A phenylalanine on a helix is the most distinctive residue of this site, where it lies among aliphatic and acidic side chains, next to a strand. The target is an HPr-rel-A system PqqD family peptide chaperone from Sphaerotilaceae, possibly one domain of it, and the binder is a nanobody. Every structure here is predicted, and each verdict on binding is computed from those structures rather than measured.

Target sequence: MIHWRLGGLTSLHWQHFDGDWVIYDDGSGQTLAADPVIAGALMALESGCSTLADIEAQVRRDLQIDADGDLNERLADGLAFLSQIGLIEAGAE

Starting nanobody: QVQLVESGGGLAQAGGSLRLSCAASGRTSSIKTYAWFRQPPGKEREFVAAGFWSEGLAYYADSVKGRFTISRDNAKNTVYLQMNSLKPEDTAVYYCAAALRKFALRPEEFDYWGQGTQVTVSS

The two are predicted to dock like this:
């Protein structure tokens, strides 16, 4: 089980735009755009969620998503990418 | 096999806007990443933006943040680059690229490339 957390230097700045988010990381200078699902995942991490299961549950609650067979995979893939670019990191289990 | 065709390049004034299009055809259902790269005169090709629409993400080079937006029309298999607040240093040949892998960012990770469209920004 992977325990995700924001990278130690990650400092996110958020701008809501037309239903999506633009996110700037002050620590690395990186910029990404995220839809509400991926933005919700990052917000869940900021609030203390760490596992895919807890992040998914929080996103489903926040966005009122009751059924979506692809959400788990989409979140897992998104978290892996955020780790690839250094915004989040895997902790010890 | 995938073909990519860019359009929408041309001459712009500094501060102006252009919108580039990349029409994708062929076996496009296998594509996982679309991106824009550019090659300024006398320089190496550099990353501009990538779209990961199945994951709900887009990623931008620092040099274009806040000014450029990558987007896609799902029905038309067309990827766009909206370029606002153009600067002379945005002058380059712009390339559309596509990858069979998710989250491709480096040029060597892309399987298909367009022929490029020239963007020239004058002061």
């Amino acid at each position: 089980m992977i325990h995700w957390r924001l990278g130690g230097l990650t400092s996110l700045h958020w701008q809501h735009f037309d239903g999506d988010w633009v996110i700037y990381d002050d620590g690395s200078g990186q910029t990404l755009a995220a839809d509400p699902v991926i933005a919700g995942a990052l917000m869940a991490l900021e609030s203390g969620c760490s596992t895919l299961a807890d992040i998914e549950a929080q996103v489903r609650r926040d966005l009122q998503i009751d059924a979506d067979g692809d959400l788990n995979e989409r979140l897992a893939d998104g978290l892996a990418f955020l780790s690839q670019i250094g915004l989040i990191e895997a902790g010890a289990e | 096999q995938v073909q990519l065709v860019e359009s929408g390049g041309g001459l712009a004034q500094a501060g102006g806007s252009l919108r580039l299009s990349c029409a994708a055809s062929g076996r496009t259902s296998s594509i996982k990443t679309y991106a824009w790269f550019r090659q300024p005169p006398g320089k190496e090709r550099e990353f501009v933006a990538a779209g990961f629409w199945s994951e709900g993400l887009a990623y931008y080079a620092d040099s274009v943040k806040g000014r450029f937006t990558i987007s896609r029309d799902n029905a038309k298999n067309t990827v766009y680059l909206q370029m606002n607040s153009l600067k002379p240093e945005d002058t380059a040949v712009y390339y559309c690229a596509a990858a069979l892998r998710k989250f491709a960012l480096r040029p060597e990770e892309f399987d298909y490339w367009g022929q490029g469209t020239q963007v020239t920004v004058s002061s």

Numbering is sequential along each chain, not by an antibody scheme. Initially, binder F52, L57, Y59, F103 and L105 surround that phenylalanine, target F81, while the CDR2 backbone pairs with the target's strand and loop. Mutations are always in the binder, and the residues they contact are the target's. Each mutant is compared with the baseline, the best design so far.

## Mutant 1

The mutations are K to H at position 102 and R to L at position 106, both in CDR3. K102 forms a salt bridge with D77, while R106 has no steady partner. Computed binding goes down sharply, and no reliable pose emerges. Losing positive charge near an acidic helix may contribute, but the mutations are not separated.

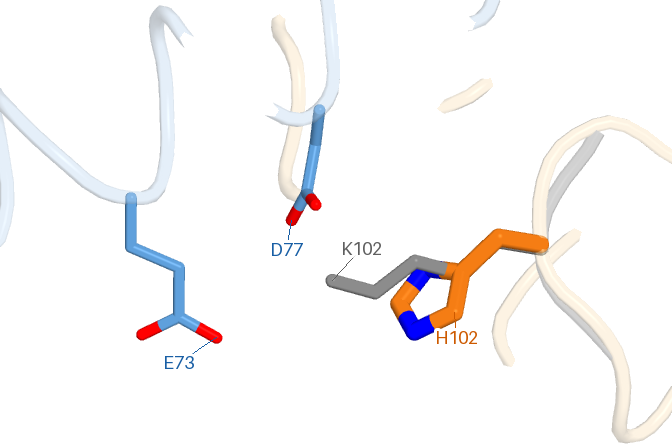
K to H at position 102 on the baseline pose near E73 and D77, with old side chains gray, new ones orange and target residues blue. Here and below, any dashes link polar atoms that lie close in one sampled model; the discussion ignores those that don't recur across predictions.

## Mutant 2

F to Y at position 103 alters a ring resting against D77 and F81. Predicted affinity is essentially unchanged, and the baseline stays. Y103 keeps those contacts and adds G78, while binder K65 loses T31 and CDR2 gains contacts with L32 and R74. The hydroxyl seems tolerated without being useful here.

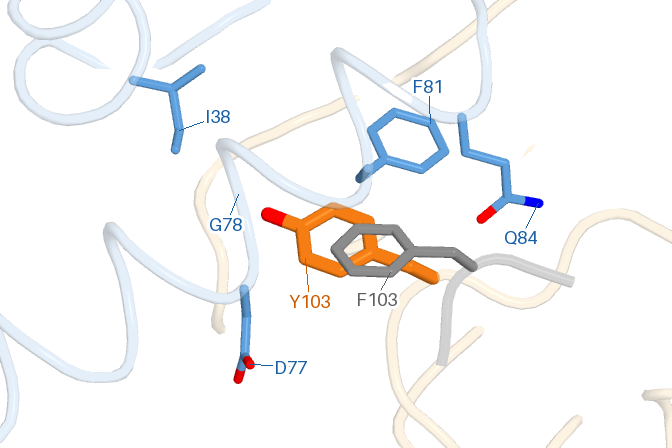
F to Y at position 103, with I38, D77, G78, F81 and Q84.

## Mutant 3

In CDR2, F to L at position 52 accompanies G to S at position 56. F52 touches F81, and G56 makes a backbone hydrogen bond with D35. The pair is expected to reduce affinity greatly, and the binder cannot be placed with confidence. Either the lost aromatic contact or a less flexible turn could be responsible.

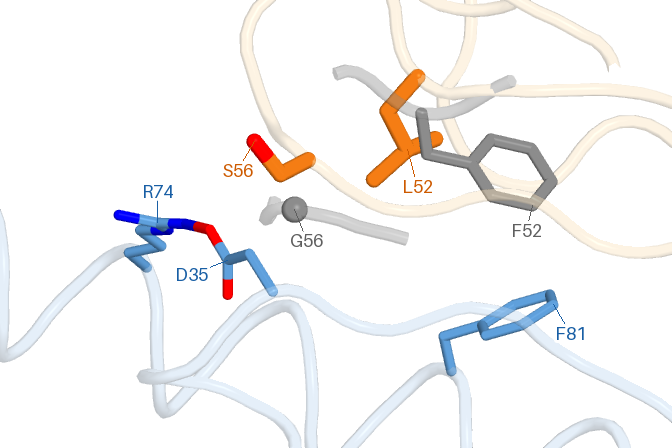
The mutations at positions 52 and 56 on the baseline pose, with D35, R74 and F81.

## Mutant 4

This mutant has E to Q at position 55 and R to K at position 101. E55 sits near the like-charged D77, and R101 makes no lasting contact. Computed binding goes up, and both mutations enter the baseline. Q55 forms a backbone hydrogen bond to R74, while K101 remains free. Relief of charge repulsion is plausible, though neither mutation is tested alone.

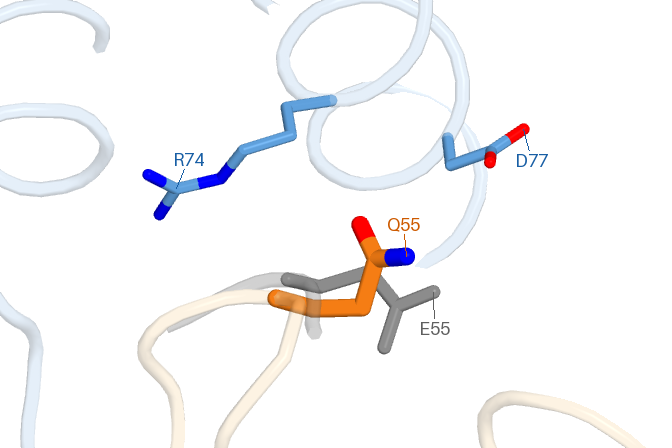
E to Q at position 55, with R74 and D77.

## Mutant 5

The mutations are Q to W at position 55, G to S at 56, Y to S at 59 and F to Y at 103. Q55 and G56 hydrogen-bond to R74 and D35, Y59 bonds to Q30 and touches F81 and I85, and F103 meets D77 and F81. A large fall in computed binding leaves no credible pose. Since Y103 was tolerated alone, suspicion falls on CDR2.

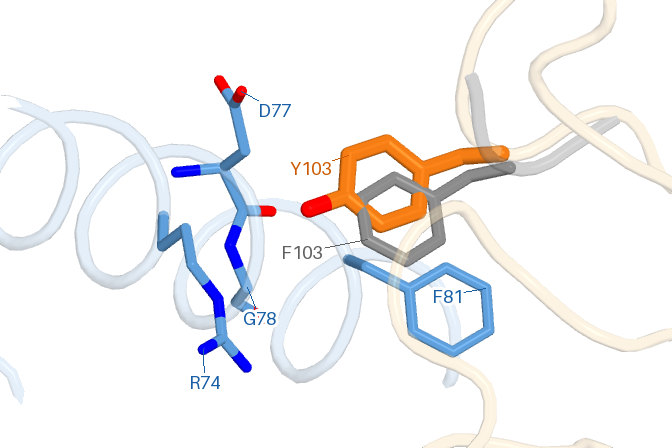
F to Y at position 103 on the baseline pose, with R74, D77, G78 and F81.

## Mutant 6

K to H at position 102 now comes alone, replacing a lysine that forms salt bridges with both E73 and D77. This is expected to reduce affinity severely, and the placement becomes uncertain. Histidine is shorter and mostly neutral, so it probably cannot replace those bridges in this setting.

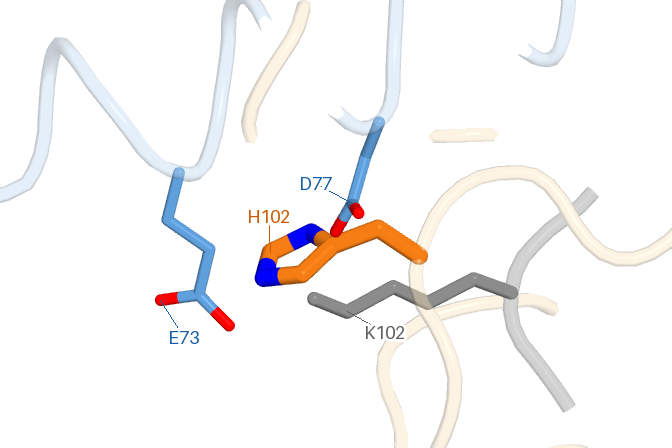
K to H at position 102, with E73 and D77.

## Mutant 7

This mutant combines F to Y at position 52, G to W at 56, F to Y at 103 and L to Y at 105. G56 bonds to the D35 backbone, while the others touch F81, with F103 also meeting D77. Computed binding goes far down, with no dependable pose. The added bulk may crowd the interface.

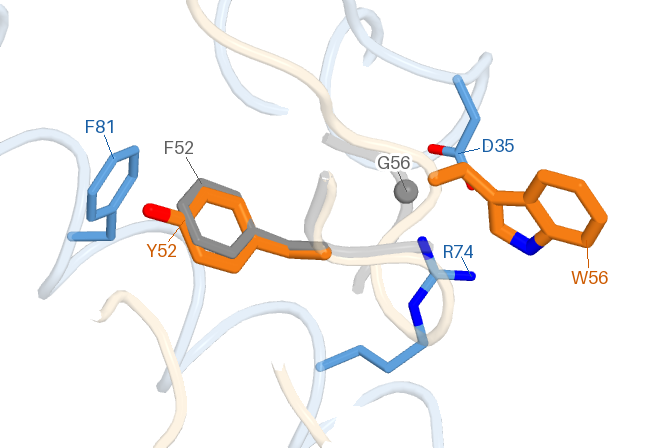
The mutations at positions 52 and 56 on the baseline pose, with D35, R74 and F81.

## Mutant 8

L to Q at position 57 changes a side chain nestled against A34, I38 and F81. The mutation is expected to reduce affinity greatly, and no convincing complex forms. An amide among these nonpolar residues would probably give up water without finding hydrogen-bond partners.

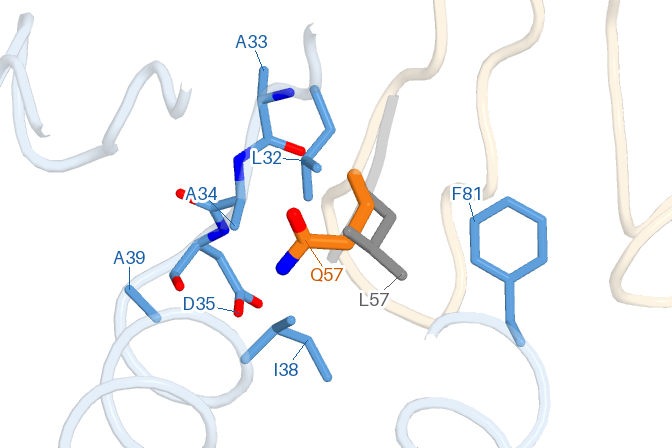
L to Q at position 57 on the baseline pose, near L32, A34, I38 and F81.

## Mutant 9

S to N at position 54 involves a residue that only grazes R74. Computed binding holds level, and the serine is kept. N54 makes the same marginal contact, suggesting a peripheral position.

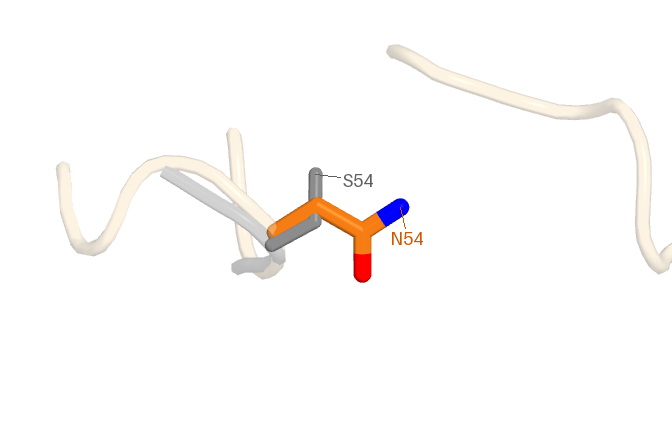
S to N at position 54, with no target residue close enough to draw.

## Mutant 10

The mutation is A to S at position 58, whose backbone hydrogen-bonds to that of A33. No real change in affinity is predicted, so the baseline stands. S58 retains the bond, as befits a contact made by the main chain.

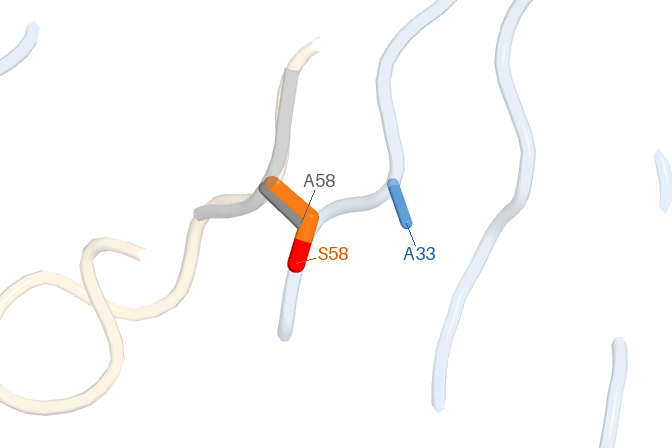
A to S at position 58, beside A33.

## Mutant 11

Here the mutations are F to W at position 52, L to I at 57, Y to K at 59 and F to S at 103. All the original residues border F81, with further contacts including Q30, I38 and D77. Computed binding goes down steeply, and the pose is unresolved. Reshaping so much of the nonpolar surface probably spoils its fit.

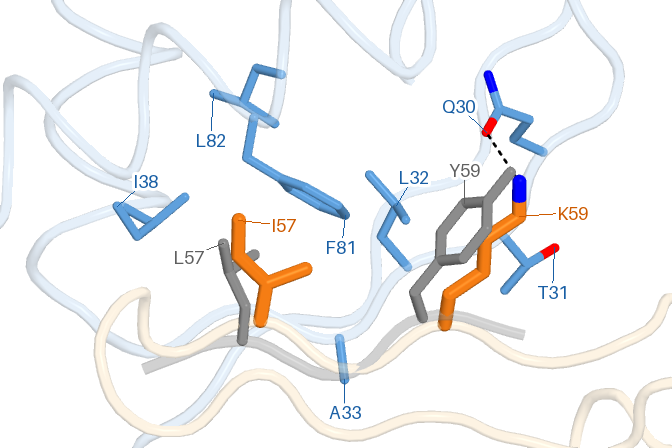
The mutations at positions 57 and 59, near Q30, L32, I38 and F81.

## Mutant 12

L to M at position 57 revisits the residue against A34, I38 and F81. It is expected to enhance affinity and joins the baseline. M57 keeps I38 and F81 and exchanges A34 for L32, although binder K65 loses a hydrogen bond to the G29 backbone. A flexible, unbranched chain that stays nonpolar seems to fit this hollow better.

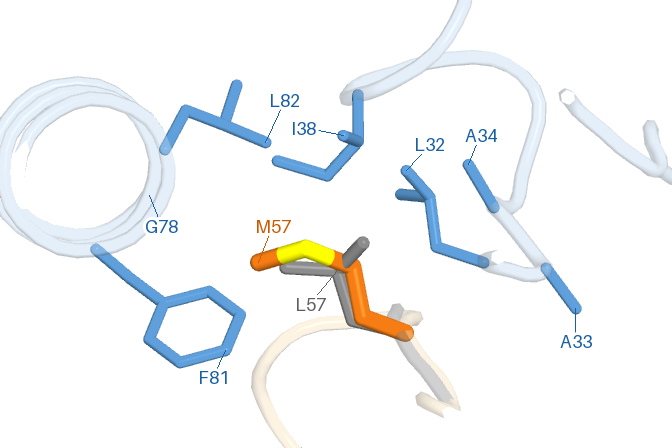
L to M at position 57, near L32, A34, I38 and F81.

## Mutant 13

The mutations are S to T at position 54, G to Y at 56, Y to F at 59 and F to N at 103. S54 skims R74, G56 bonds to D35, Y59 bonds to Q30 and touches I85, and F103 meets D77 and F81. Computed binding goes down markedly.

Y56 keeps the backbone bond, and N103 forms hydrogen bonds with D77 and Q84. However, F59 lacks the hydroxyl that bonded to Q30, and binder Q55 releases R74. These losses and the missing ring at 103 may outweigh the gains.

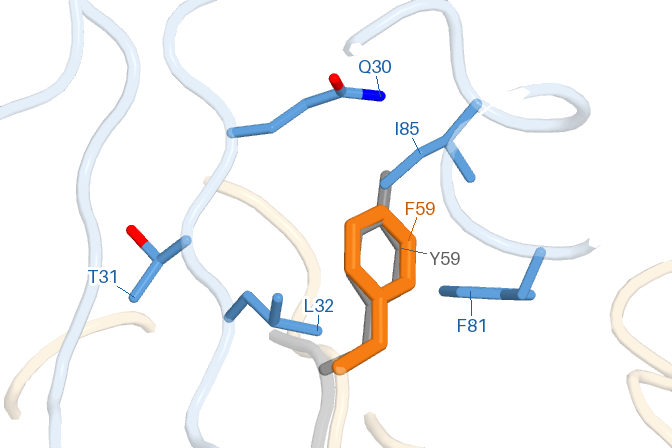
Y to F at position 59, with Q30, T31, L32, F81 and I85.

## Mutant 14

K to H at position 102 returns on the baseline carrying M57, again replacing the salt bridges to E73 and D77. It is expected to reduce affinity substantially. The binder shifts, and H102 hydrogen-bonds to D70 and D77 while lying against E73 and R74. Binder Q55, G56 and A58 lose their backbone hydrogen bonds, a cost the new contacts apparently do not cover.

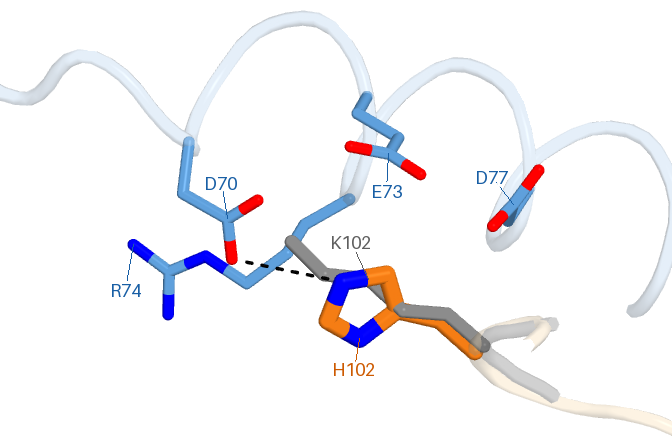
K to H at position 102, with the old binder on the new pose beside D70, E73, R74 and D77.

## Mutant 15

Q to N at position 55 is paired with K to N at position 102. Q55 bonds to R74, and K102 bridges E73 and D77. Computed binding goes down heavily, with no trustworthy pose. The lost salt bridges are a likely cause, though N55 may contribute.

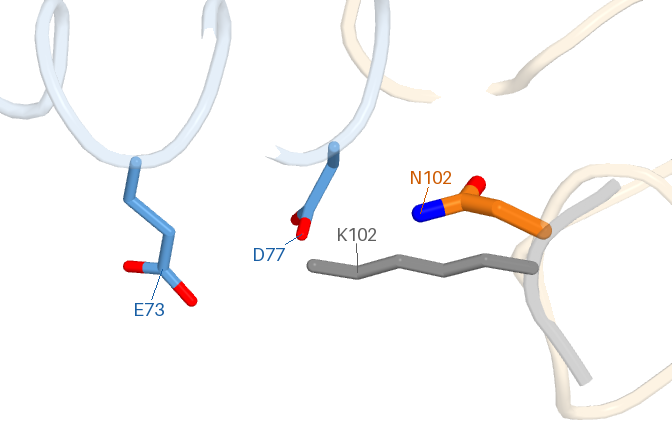
K to N at position 102 on the baseline pose, with E73 and D77.

## Mutant 16

This mutant carries W to F at position 53, K to H at 102, F to Y at 103 and R to L at 106. W53 and R106 lack steady contacts, K102 bridges E73 and D77, and F103 touches D77 and F81. Together they are expected to enhance affinity, and all enter the baseline.

The pose shifts as in mutant 14, with the same H102 contacts and the same backbone bonds lost. Now, however, Y103 hydrogen-bonds to D35 and lies against I38, D77, G78 and F81, while L106 reaches Q84. F53 stays clear of the target. The tyrosine and leucine may stabilize a pose that histidine alone supports poorly, but no single mutation can take the credit.

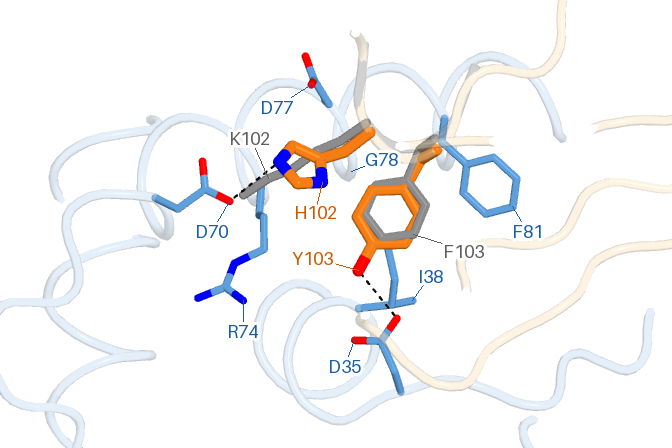
The mutations at positions 102 and 103, with the old binder on the new pose near D35, D70, D77 and F81.

## Mutant 17

A to I at position 58 enlarges a residue that now only brushes A33. Computed binding stays about the same, and alanine remains. I58 is equally remote, so its bulk probably finds nothing to grip.

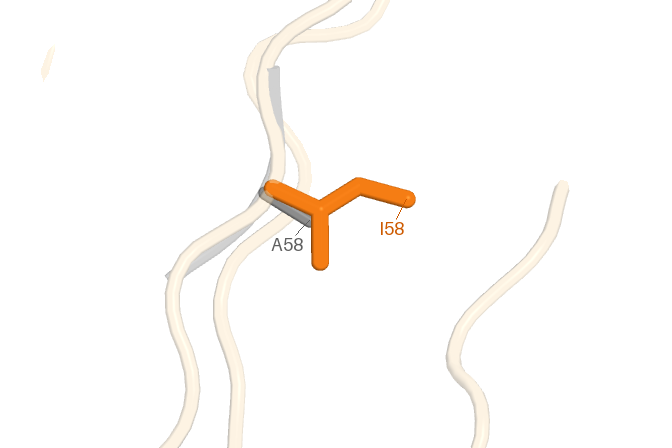
A to I at position 58, with no target residue close enough to draw.

## Mutant 18

The mutations are Y to G at position 59, L to N at 100, K to N at 101 and H to D at 102. Y59 covers L32, F81 and I85, L100 grazes E73, K101 touches D77, and H102 bonds to D70 and D77. A large drop in computed binding leaves the pose undefined. Removing a ring and placing a carboxylate among acidic residues could each contribute.

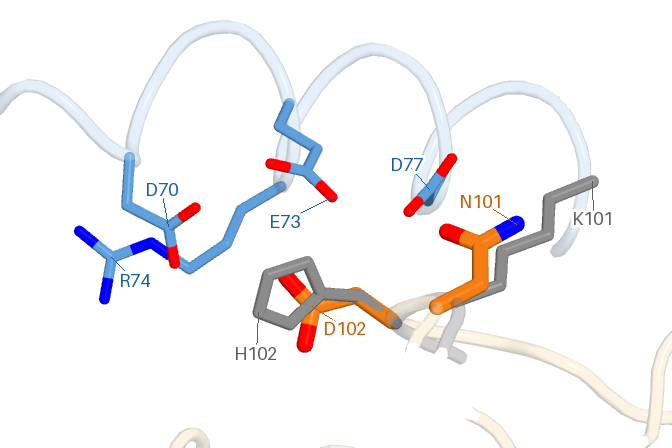
The mutations at positions 101 and 102 on the baseline pose, with D70, E73, R74 and D77.

## Mutant 19

This mutant has F to R at position 52, M to L at 57, L to F at 105 and L to M at 106. F52, M57 and L105 surround F81, and both leucines touch Q84. The set is expected to reduce affinity drastically, and no reliable placement is found. Charge beside F81 is a plausible cause, but it is not isolated.

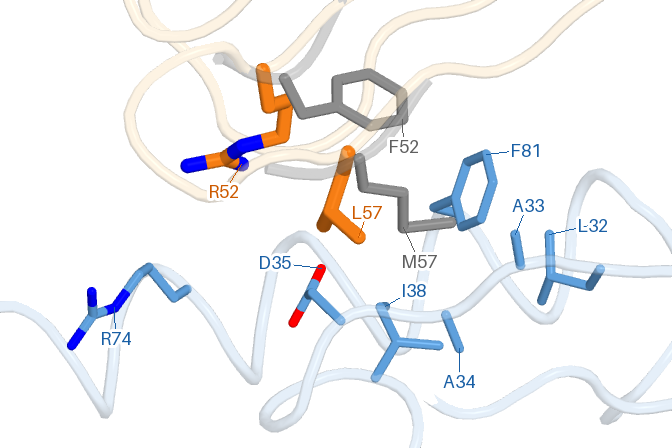
The mutations at positions 52 and 57 on the baseline pose, near L32, I38, R74 and F81.

## What the predictions favor

The best design is mutant 16, with computed binding far above that of the start. It carries F53, Q55, M57, K101, H102, Y103 and L106.

Final nanobody: QVQLVESGGGLAQAGGSLRLSCAASGRTSSIKTYAWFRQPPGKEREFVAAGFFSQGMAYYADSVKGRFTISRDNAKNTVYLQMNSLKPEDTAVYYCAAALKHYALLPEEFDYWGQGTQVTVSS

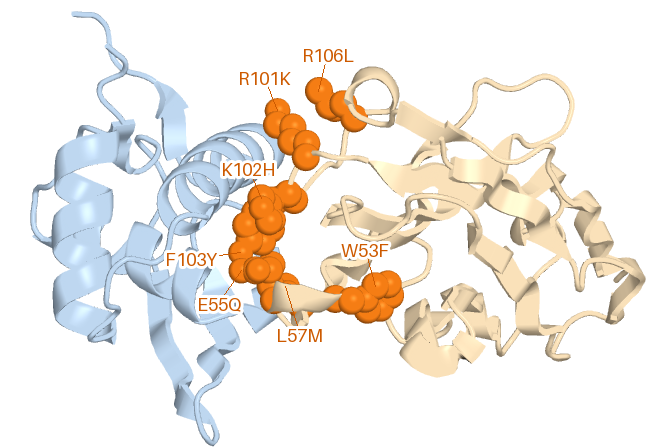
The final complex, with the target pale blue, the binder pale orange and side chains that differ from the start as orange spheres.

The predictions favor a nonpolar collar around target F81, built from binder F52, M57, Y59, Y103 and L105, with L106 extending it to Q84. The evidence is clearest at position 57, where methionine is preferred to leucine and glutamine is strongly disfavored. Support for the rings at 52 and 59 comes from their contacts and from combined mutations.

Along the target's acidic helix, the predictions favor a neutral residue at binder position 55 and a hydrogen-bond donor at 102. Lysine suits the original pose, whereas histidine is favored only in the shifted pose, alongside F53, Y103 and L106. The substitutions tried alone at 54 and 58 make little difference. The changes to avoid are a polar residue at 57, removal of K102 without supporting mutations and, more tentatively, acids facing D77 or wholesale remodelling around F81.